A leucine on a helix, just ahead of a loop bearing two aspartates, marked the site where a nanobody met its target, a macro domain-containing protein from Qingdaovirus. All structures and binding effects here were computed rather than measured, and may be mistaken.

Target sequence: MSIRIVKGDAITALLNGDIDYLVHQTNAVGGFGSGIAGQIRKRIPQAYQAYKDNYDFWINQGYDNIPLGNISTGGNVIHLHSQLNYGRSGKRYTNYGAMANGFNYLPEVLYDMDESPEDIVIGLPYLMGCGLGGGDWNIVYELIEQCLAPNVKEVIIYQL

Starting nanobody: QVQLVETGGGLVQAGGSLRLSCVASGGTFRVLSMGWFRQAPGKERDFVAGIRFKRGSTYYQDSVKGRFTISRDNAKNTVYLQMNSLKPEDTAVYYCKAKIVELGEEDILNDVWGRGTLVTVSS

This is the structural model for those sequences.
């Protein structure tokens, strides 16, 4: 396994075939408008639609939100539902346990999509979960290293 | 709409070889990856082999490693499967699958499947 940090746009890398899937953190309450999520919504609308369909599914099952640690996918984008709410208060919305659970669950999701995880290159944004989500990048990076990178061929972290 | 057309299937004796081809066409698009799946009667579809078009990396189901070789021609949006040392258990309908980006005002990622080509390996 390997992890590298590169300058670039993760969405462009996905569309150009440099990575197989793009992972990003999402909230669990139906928002998809800020940060990389807003750019994904604009550039890959099918990824947003998959998030919304998954949110609507859980609400229709009687839940108040997507259960944290779950994953949804669309357009080769993987939504890691690792924060419950969002806001601008400066508090931490990122749930590290949910992030770890999502990373550990990802191989099963990839198998269900007829992928062999050991052959998959994952891209994700630098400081994932750390801007408005309020996470500590040192902790998030440790989770990537311990819970994601061992299960896939390579992780590429994109810094704009 | 992008379509995939498989060719090259047929009847072959055990130990023989076949070469499958699959061409993606229709509209303006970029191929991200292509691969082959197979389905024997009464069984679930199984992955066989895949190739990333830009990076050229290949990956195989263990049971076909060393016997099957996947390759591609980027210019023709075509993937090939060279099947050597065929066994009766390789008998199946072989389906081509592609992950593509349909290019336009908005880029759209799709998985596209072919209609399949039958491979029968007799003993």
């Amino acid at each position: 396994m390997s992890i590298r940090i590169v300058k670039g746009d993760a969405i462009t890398a996905l569309l150009n075939g440099d990575i197989d899937y793009l992972v990003h953190q999402t909230n669990a309450v139906g928002g998809f408008g800020s940060g990389i999520a807003g750019q994904i919504r604009k550039r890959i609308p099918q990824a947003y639609q998959a998030y919304k369909d998954n949110y609507d599914f859980w609400i229709n099952q009687g839940y108040d939100n997507i259960p944290l640690g779950n994953i949804s996918t669309g357009g080769n984008v993987i939504h890691l539902h690792s924060q419950l709410n969002y806001g601008r208060s400066g508090k931490r919305y990122t749930n590290y346990g949910a992030m770890a659970n999502g990373f550990n669950y990802l191989p099963e999701v990839l198998y269900d999509m007829d992928e062999s995880p050991e052959d998959i290159v994952i891209g994700l944004p630098y400081l994932m979960g750390c801007g408005l989500g309020g996470g500590d990048w040192n902790i998030v990076y440790e989770l990537i290293e311990q819970c994601l990178a061992p299960n896939v061929k390579e992780v590429i972290i994109y810094q704009l | 709409q992008v379509q995939l057309v498989e060719t090259g299937g047929g009847l072959v004796q055990a130990g023989g070889s076949l070469r499958l081809s699959c061409v993606a066409s229709g509209g303006t698009f970029r191929v991200l990856s292509m691969g082959w799946f197979r389905q024997a009667p009464g069984k679930e579809r199984d992955f066989v082999a895949g190739i990333r078009f830009k990076r050229g990396s290949t990956y195989y189901q263990d049971s076909v490693k060393g016997r099957f070789t996947i390759s591609r021609d980027n210019a023709k949006n075509t993937v090939y499967l060279q099947m050597n040392s065929l066994k009766p258990e390789d008998t199946a309908v072989y389906y081509c699958k592609a992950k593509i980006v349909e290019l336009g005002e908005e880029d759209i990622l799709n998985d596209v499947w072919g209609r399949g080509t039958l491979v029968t390996v007799s003993s």

Residues were numbered sequentially along each chain, not by an antibody scheme. At the start, the nanobody's Arg30 (CDR1) and Val101 (CDR3) met that leucine, the target's Leu15. From CDR2, Lys54 formed a salt bridge with the target's Asp18, while Arg52 and Arg55 paired with its Asp20.

## Mutant 1: Y59R + L109I

In the presence of Y59R + L109I, predicted binding appeared greatly enhanced over the starting design. In CDR2, Arg59 rested against the target's Asp119 as tyrosine had, and added a hydrogen bond to the backbone of its Asp114. In CDR3, Ile109 kept leucine's contacts with the target's Gln46, Gly75 and Asn76 and also reached Leu14 and Leu15. The nanobody's Asp107 newly engaged the target's Leu15 and Arg43 backbone. A better-seated CDR3 and added positive charge near acidic residues could each have helped. Both substitutions were carried forward.

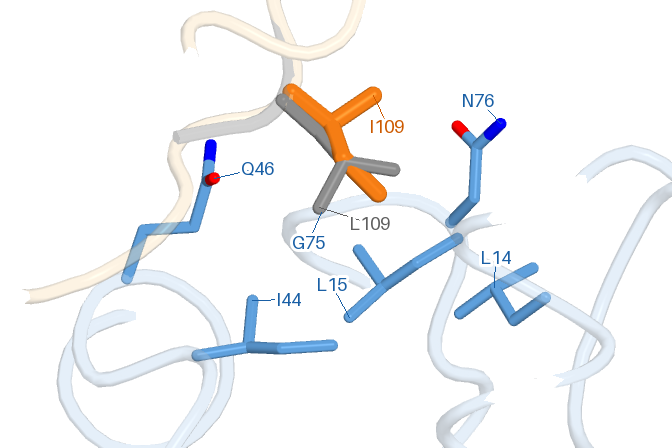
L109I among the target's Leu14, Leu15, Gln46, Gly75 and Asn76, with the old side chain gray, the new one orange and target residues blue. The close-ups each come from a single predicted structure, whose polar contacts are dashed; the text counts only contacts that most of the models share.

## Mutant 2: R59V + I108M

When it came to R59V + I108M, predicted binding stayed about where it was. Val59 gave up the hydrogen bond to the target's Asp114 but still leaned on Asp119. In CDR3, Met108 only grazed the target's Gln46, like isoleucine before it. Arginine therefore seemed dispensable at position 59, hinting that L109I had mattered more in the previous mutant. Mutant 1 remained the best design so far.

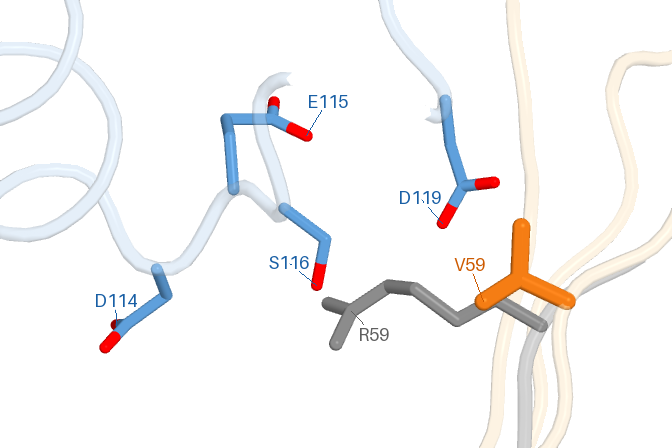
R59V beside the target's Asp114, Glu115, Ser116 and Asp119.

## Mutant 3: S33R + S57Y

Upon S33R + S57Y, the complex was predicted to form more readily. Ser33 in CDR1 had made no lasting contact, whereas the longer arginine formed a salt bridge with the target's Glu115, which the nanobody's Arg52 relinquished. Ser57 in CDR2 had merely brushed the target's Lys153, but tyrosine lay against Lys153 and Asp119 and hydrogen-bonded to the latter. The longer side chains apparently spanned gaps that serine could not, outweighing lost contacts from the nanobody's Arg59 and Ile109. Both were kept.

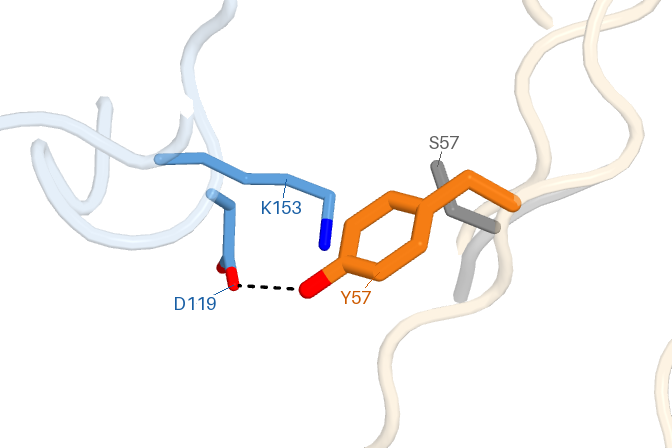
S57Y with the target's Asp119 and Lys153.

## Mutant 4: R52H + K99L

The predicted binding outcome for R52H + K99L, against the best design so far, was a large loss. Arg52 had held a salt bridge with the target's Asp20 and a hydrogen bond to its Asp119 backbone. Histidine, shorter and mostly uncharged, scarcely reached Asp20. In CDR3, Leu99 was as marginal to the target's Asn76 as lysine had been. The broken salt bridge was the likelier cause, although both substitutions removed positive charge near an acidic surface. Neither was kept.

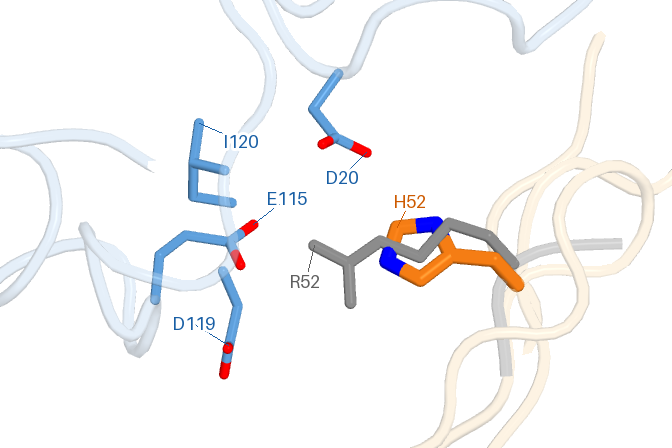
R52H near the target's Asp20, Glu115 and Asp119.

## Mutant 5: R33K + V101L

In the presence of R33K + V101L, predicted binding appeared sharply diminished. Lys33 preserved the salt bridge with the target's Glu115, and Leu101 still met its Leu15. Elsewhere, the nanobody's Arg30, Lys54 and Asp107 slipped off the target's Asn16, Gly17 and Leu15, respectively, while Arg52 regained Glu115. This suggested a subtle shift in fit, but the contacts did not explain so large a drop. Mutant 3 remained the best design so far.

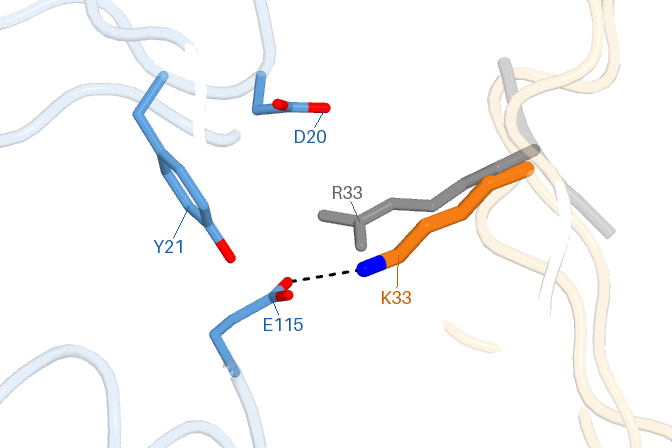
R33K with the target's Asp20, Tyr21 and Glu115.

## Mutant 6: K99R + D107F

When it came to K99R + D107F, predicted binding got better. Where lysine had only skimmed the target's Asn76, Arg99 hydrogen-bonded to Asn76 and Tyr21 and formed a salt bridge with Glu115, as suited its broad guanidinium group. Phe107 kept aspartate's Leu15 contact and backbone hydrogen bond with the target's Arg43, and now also lay against Arg43. An aromatic ring plausibly suited leucine and the nonpolar stem of arginine. The nanobody's Ile109 meanwhile traded the target's Leu15 for Ile44. Both substitutions were carried forward, their separate shares unknown.

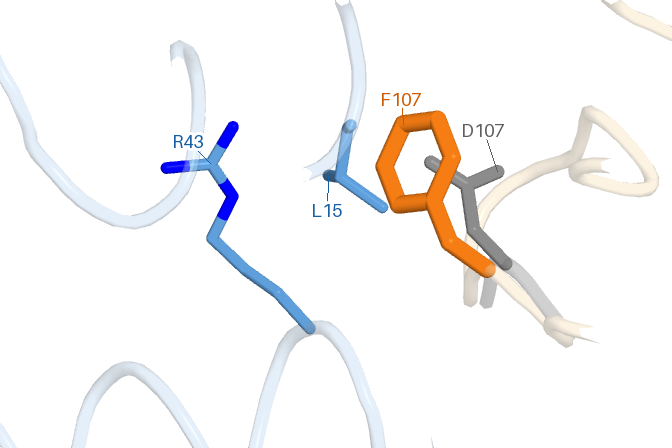
D107F with the target's Leu15 and Arg43.

## Mutant 7: R52N + V101D

Upon R52N + V101D, the complex was predicted to form far less readily, and no reliable binding arrangement emerged. Asparagine lacked the charge and length with which Arg52 had paired with the target's Asp20. Aspartate put a charge where Val101 had made a hydrophobic contact with the target's Leu15. Either could have been enough, and the pair was dropped.

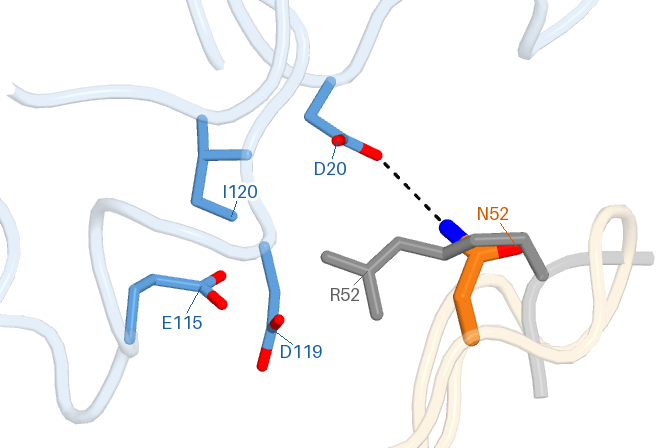
R52N with the target's Asp20, Glu115 and Asp119.

## Mutant 8: R33N + R55P

The predicted outcome for R33N + R55P, relative to mutant 6, was a large loss, with the nanobody's placement left uncertain. Arg33 had paired with the target's Glu115. Arg55 had hydrogen-bonded to the target's Gly17 backbone, rested on Asp18 and paired with Asp20. Neutral replacements could not supply those salt bridges, and proline may also have distorted CDR2. Neither was kept.

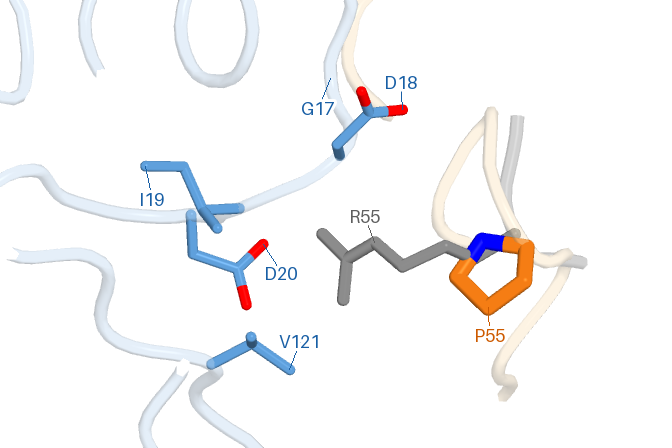
R55P by the target's Gly17, Asp18 and Asp20.

## Mutant 9: R33Y + R52T

In the presence of R33Y + R52T, predicted binding appeared greatly diminished, and the complex could not be modelled with confidence. The two arginines had served the target's Glu115 and Asp20, respectively. Tyrosine and threonine offered hydroxyl groups but no positive charge, probably a poor exchange opposite carboxylates. Mutant 6 remained the best design so far.

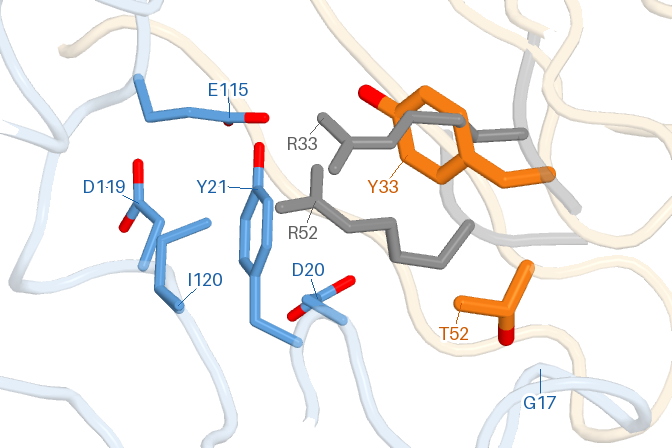
R33Y + R52T with the target's Asp20, Tyr21, Glu115 and Asp119.

## Mutant 10: L32Y + R33K

When it came to L32Y + R33K, predicted binding got much worse. Leu32 in CDR1 had made only glancing contacts, whereas tyrosine pressed against the target's Leu14, Leu15 and Gly17 and hydrogen-bonded to the Leu14 backbone. Lys33 still paired with the target's Glu115. However, the nanobody's Tyr57 lost the target's Asp119, and Lys54 loosened against Asp18. The bulky ring may have shifted the nanobody, or lysine may have been a poor stand-in, since mutant 5 also carried it. The pair was set aside.

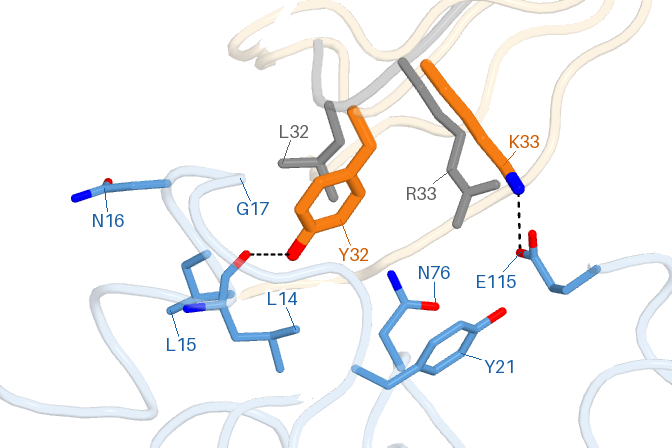
L32Y + R33K with the target's Leu14, Leu15, Gly17 and Glu115.

## Mutant 11: R52G + V101L

Upon R52G + V101L, the complex was expected to form much less readily, and it had no dependable modelled orientation. Glycine removed the side chain that had reached the target's Asp20, while leucine added bulk where Val101 had met its Leu15. Every replacement of Arg52 had now accompanied a large loss, though always with a second substitution. Neither change was kept.

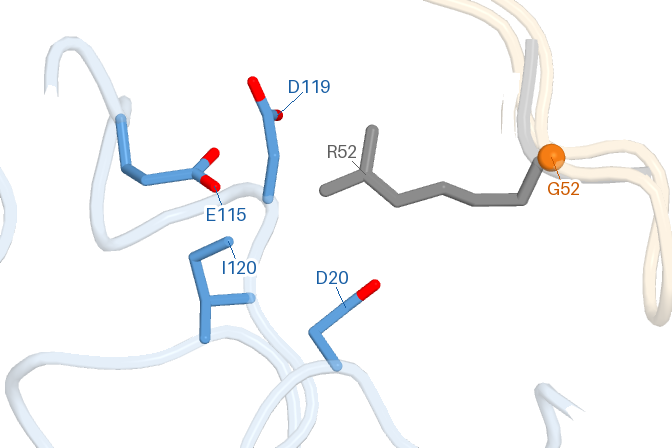
R52G, laid onto the earlier design's pose, with the target's Asp20, Glu115 and Asp119.

## Mutant 12: K54S + R99L

The predicted outcome for K54S + R99L, against the best design so far, was a large loss. Ser54 stayed against the target's Gly17 but replaced lysine's salt bridge to Asp18 with a hydrogen bond. Leu99 hardly reached the target's Asn76 and lost arginine's links to Tyr21 and Glu115. Charge pairing thus vanished in two separate places, a likely reason for the decline. Both were discarded.

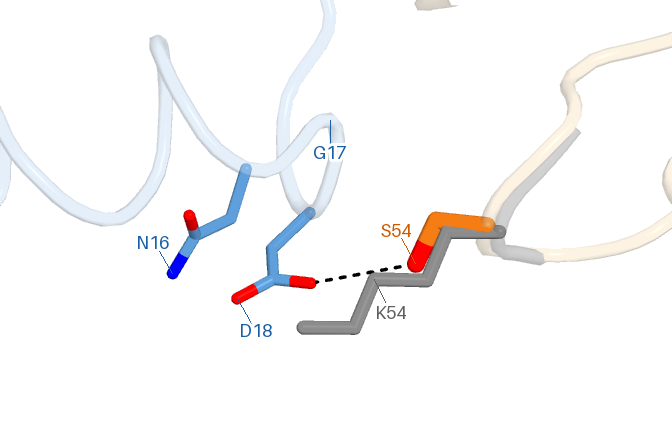
K54S beside the target's Asn16, Gly17 and Asp18.

## Mutant 13: I108M + I109N

In the presence of I108M + I109N, predicted binding appeared severely diminished, with no trustworthy model of the complex. Ile108 had been peripheral, and methionine had been tolerated there in mutant 2, so suspicion fell on I109N. Ile109 had nestled against the target's Ile44 and Gly75 while its backbone hydrogen-bonded to Gln46. Polar asparagine probably could not replace that hydrophobic anchor. Mutant 6 stayed in place.

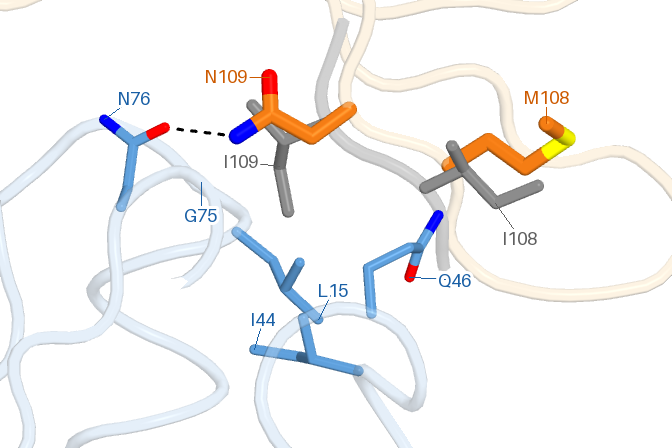
I108M + I109N with the target's Ile44, Gln46, Gly75 and Asn76.

## Mutant 14: V101L + F107E

When it came to V101L + F107E, predicted binding got far worse. Leu101 still touched the target's Leu15, but Glu107 made only faint contact with Leu15 and Arg43 and lost the backbone hydrogen bond. No salt bridge with Arg43 appeared in return, and the nanobody's Ile109 left the target's Ile44. Losing the ring probably loosened CDR3, although V101L had also featured in earlier losses. Neither was kept.

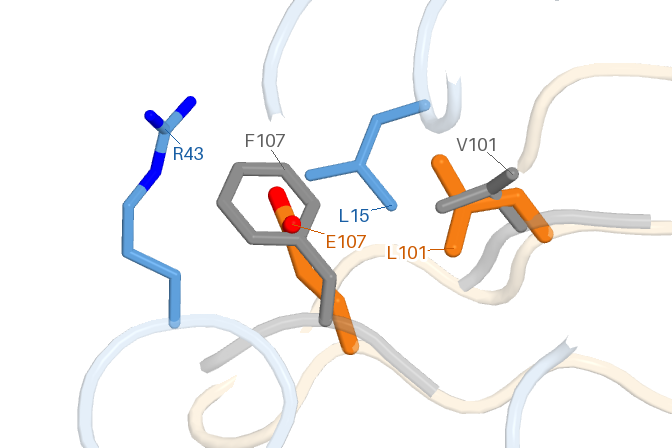
V101L + F107E with the target's Leu15 and Arg43.

## Mutant 15: R59D + I108L

Upon R59D + I108L, the complex was predicted to form about as readily as before. In the best design so far, Arg59 hydrogen-bonded to the target's Ser116 and formed salt bridges with Glu118 and Asp119. Aspartate lost these and put a like charge near Asp119, while Leu108 settled against the target's Gln46. Either that new contact compensated or, as mutant 2 suggested, position 59 contributed little. The pair was not adopted.

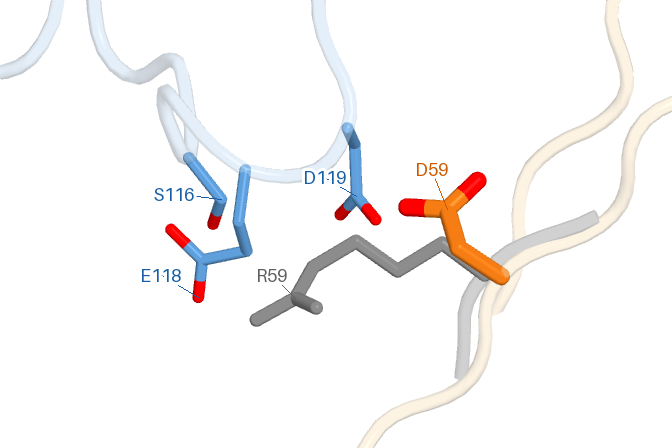
R59D facing the target's Ser116, Glu118 and Asp119.

## Mutant 16: R59E + V101I

The predicted outcome for R59E + V101I, relative to mutant 6, was a loss. Glu59 lay against the target's like-charged Asp119, and Ile101 kept the Leu15 contact. The nanobody's Arg99 eased away from the target's Asn76, and Ile109 from Ile44. Because aspartate had been tolerated at position 59, extra bulk at 101 was a plausible cause, though repulsion from the longer glutamate could not be excluded. Both were dropped.

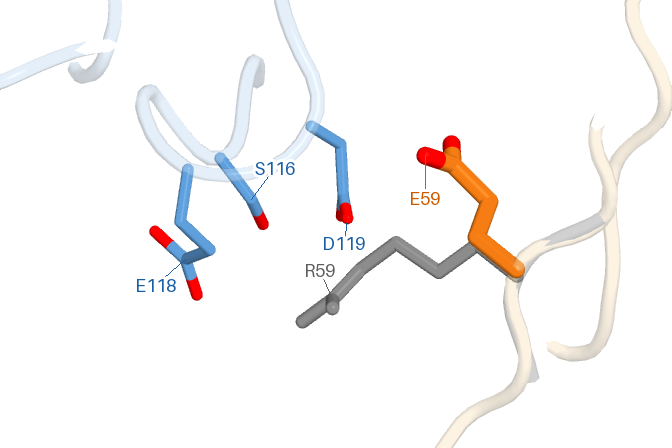
R59E facing the target's Ser116, Glu118 and Asp119.

## Mutant 17: R33N + F107L

In the presence of R33N + F107L, predicted binding appeared much diminished. Asn33 lost the salt bridge with the target's Glu115 and found no stable partner. Leu107 retained the target's Leu15 but lost Arg43, including the backbone hydrogen bond, and the nanobody's Ile109 again left Ile44. Both replacements seemed to fall short of their partners, and neither was kept.

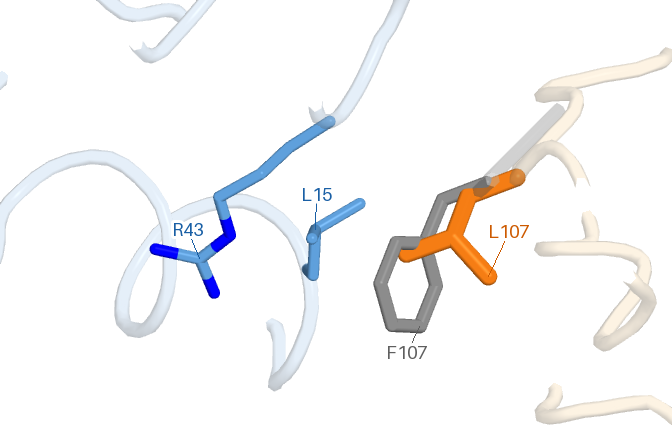
F107L with the target's Leu15 and Arg43.

## What the predictions favored

Mutant 6 was the best design overall, carrying S33R, S57Y, Y59R, K99R, D107F and L109I. It had a confidently modelled interface and far better predicted binding than the starting nanobody.

Final nanobody: QVQLVETGGGLVQAGGSLRLSCVASGGTFRVLRMGWFRQAPGKERDFVAGIRFKRGYTRYQDSVKGRFTISRDNAKNTVYLQMNSLKPEDTAVYYCKARIVELGEEFIINDVWGRGTLVTVSS

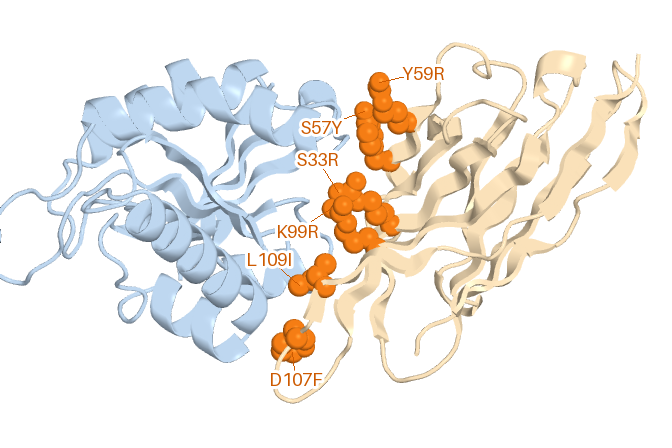
The final complex, with the target pale blue, the nanobody pale orange and side chains that differ from the start as orange spheres.

Because substitutions came in pairs, individual preferences remained inferences. The predictions favored long, positive side chains facing the target's acidic residues: Arg52 and Arg55 at Asp20, Lys54 at Asp18, and Arg33 and Arg99 at Glu115. They also favored an aromatic hydrogen-bond donor, Tyr57, at the target's Asp119. In CDR3 they favored a compact Val101 on the target's Leu15, an aromatic Phe107 against Leu15 and Arg43, and a hydrophobic Ile109 by Ile44 and Gly75. Nanobody positions 59 and 108 appeared the most forgiving.

The changes to avoid, on these predictions, were neutralizing the basic residues at 33, 52, 54, 55 and 99, swapping Arg33 even for lysine, enlarging residue 32 or 101, giving up the ring at 107, and placing polar side chains at 101 or 109.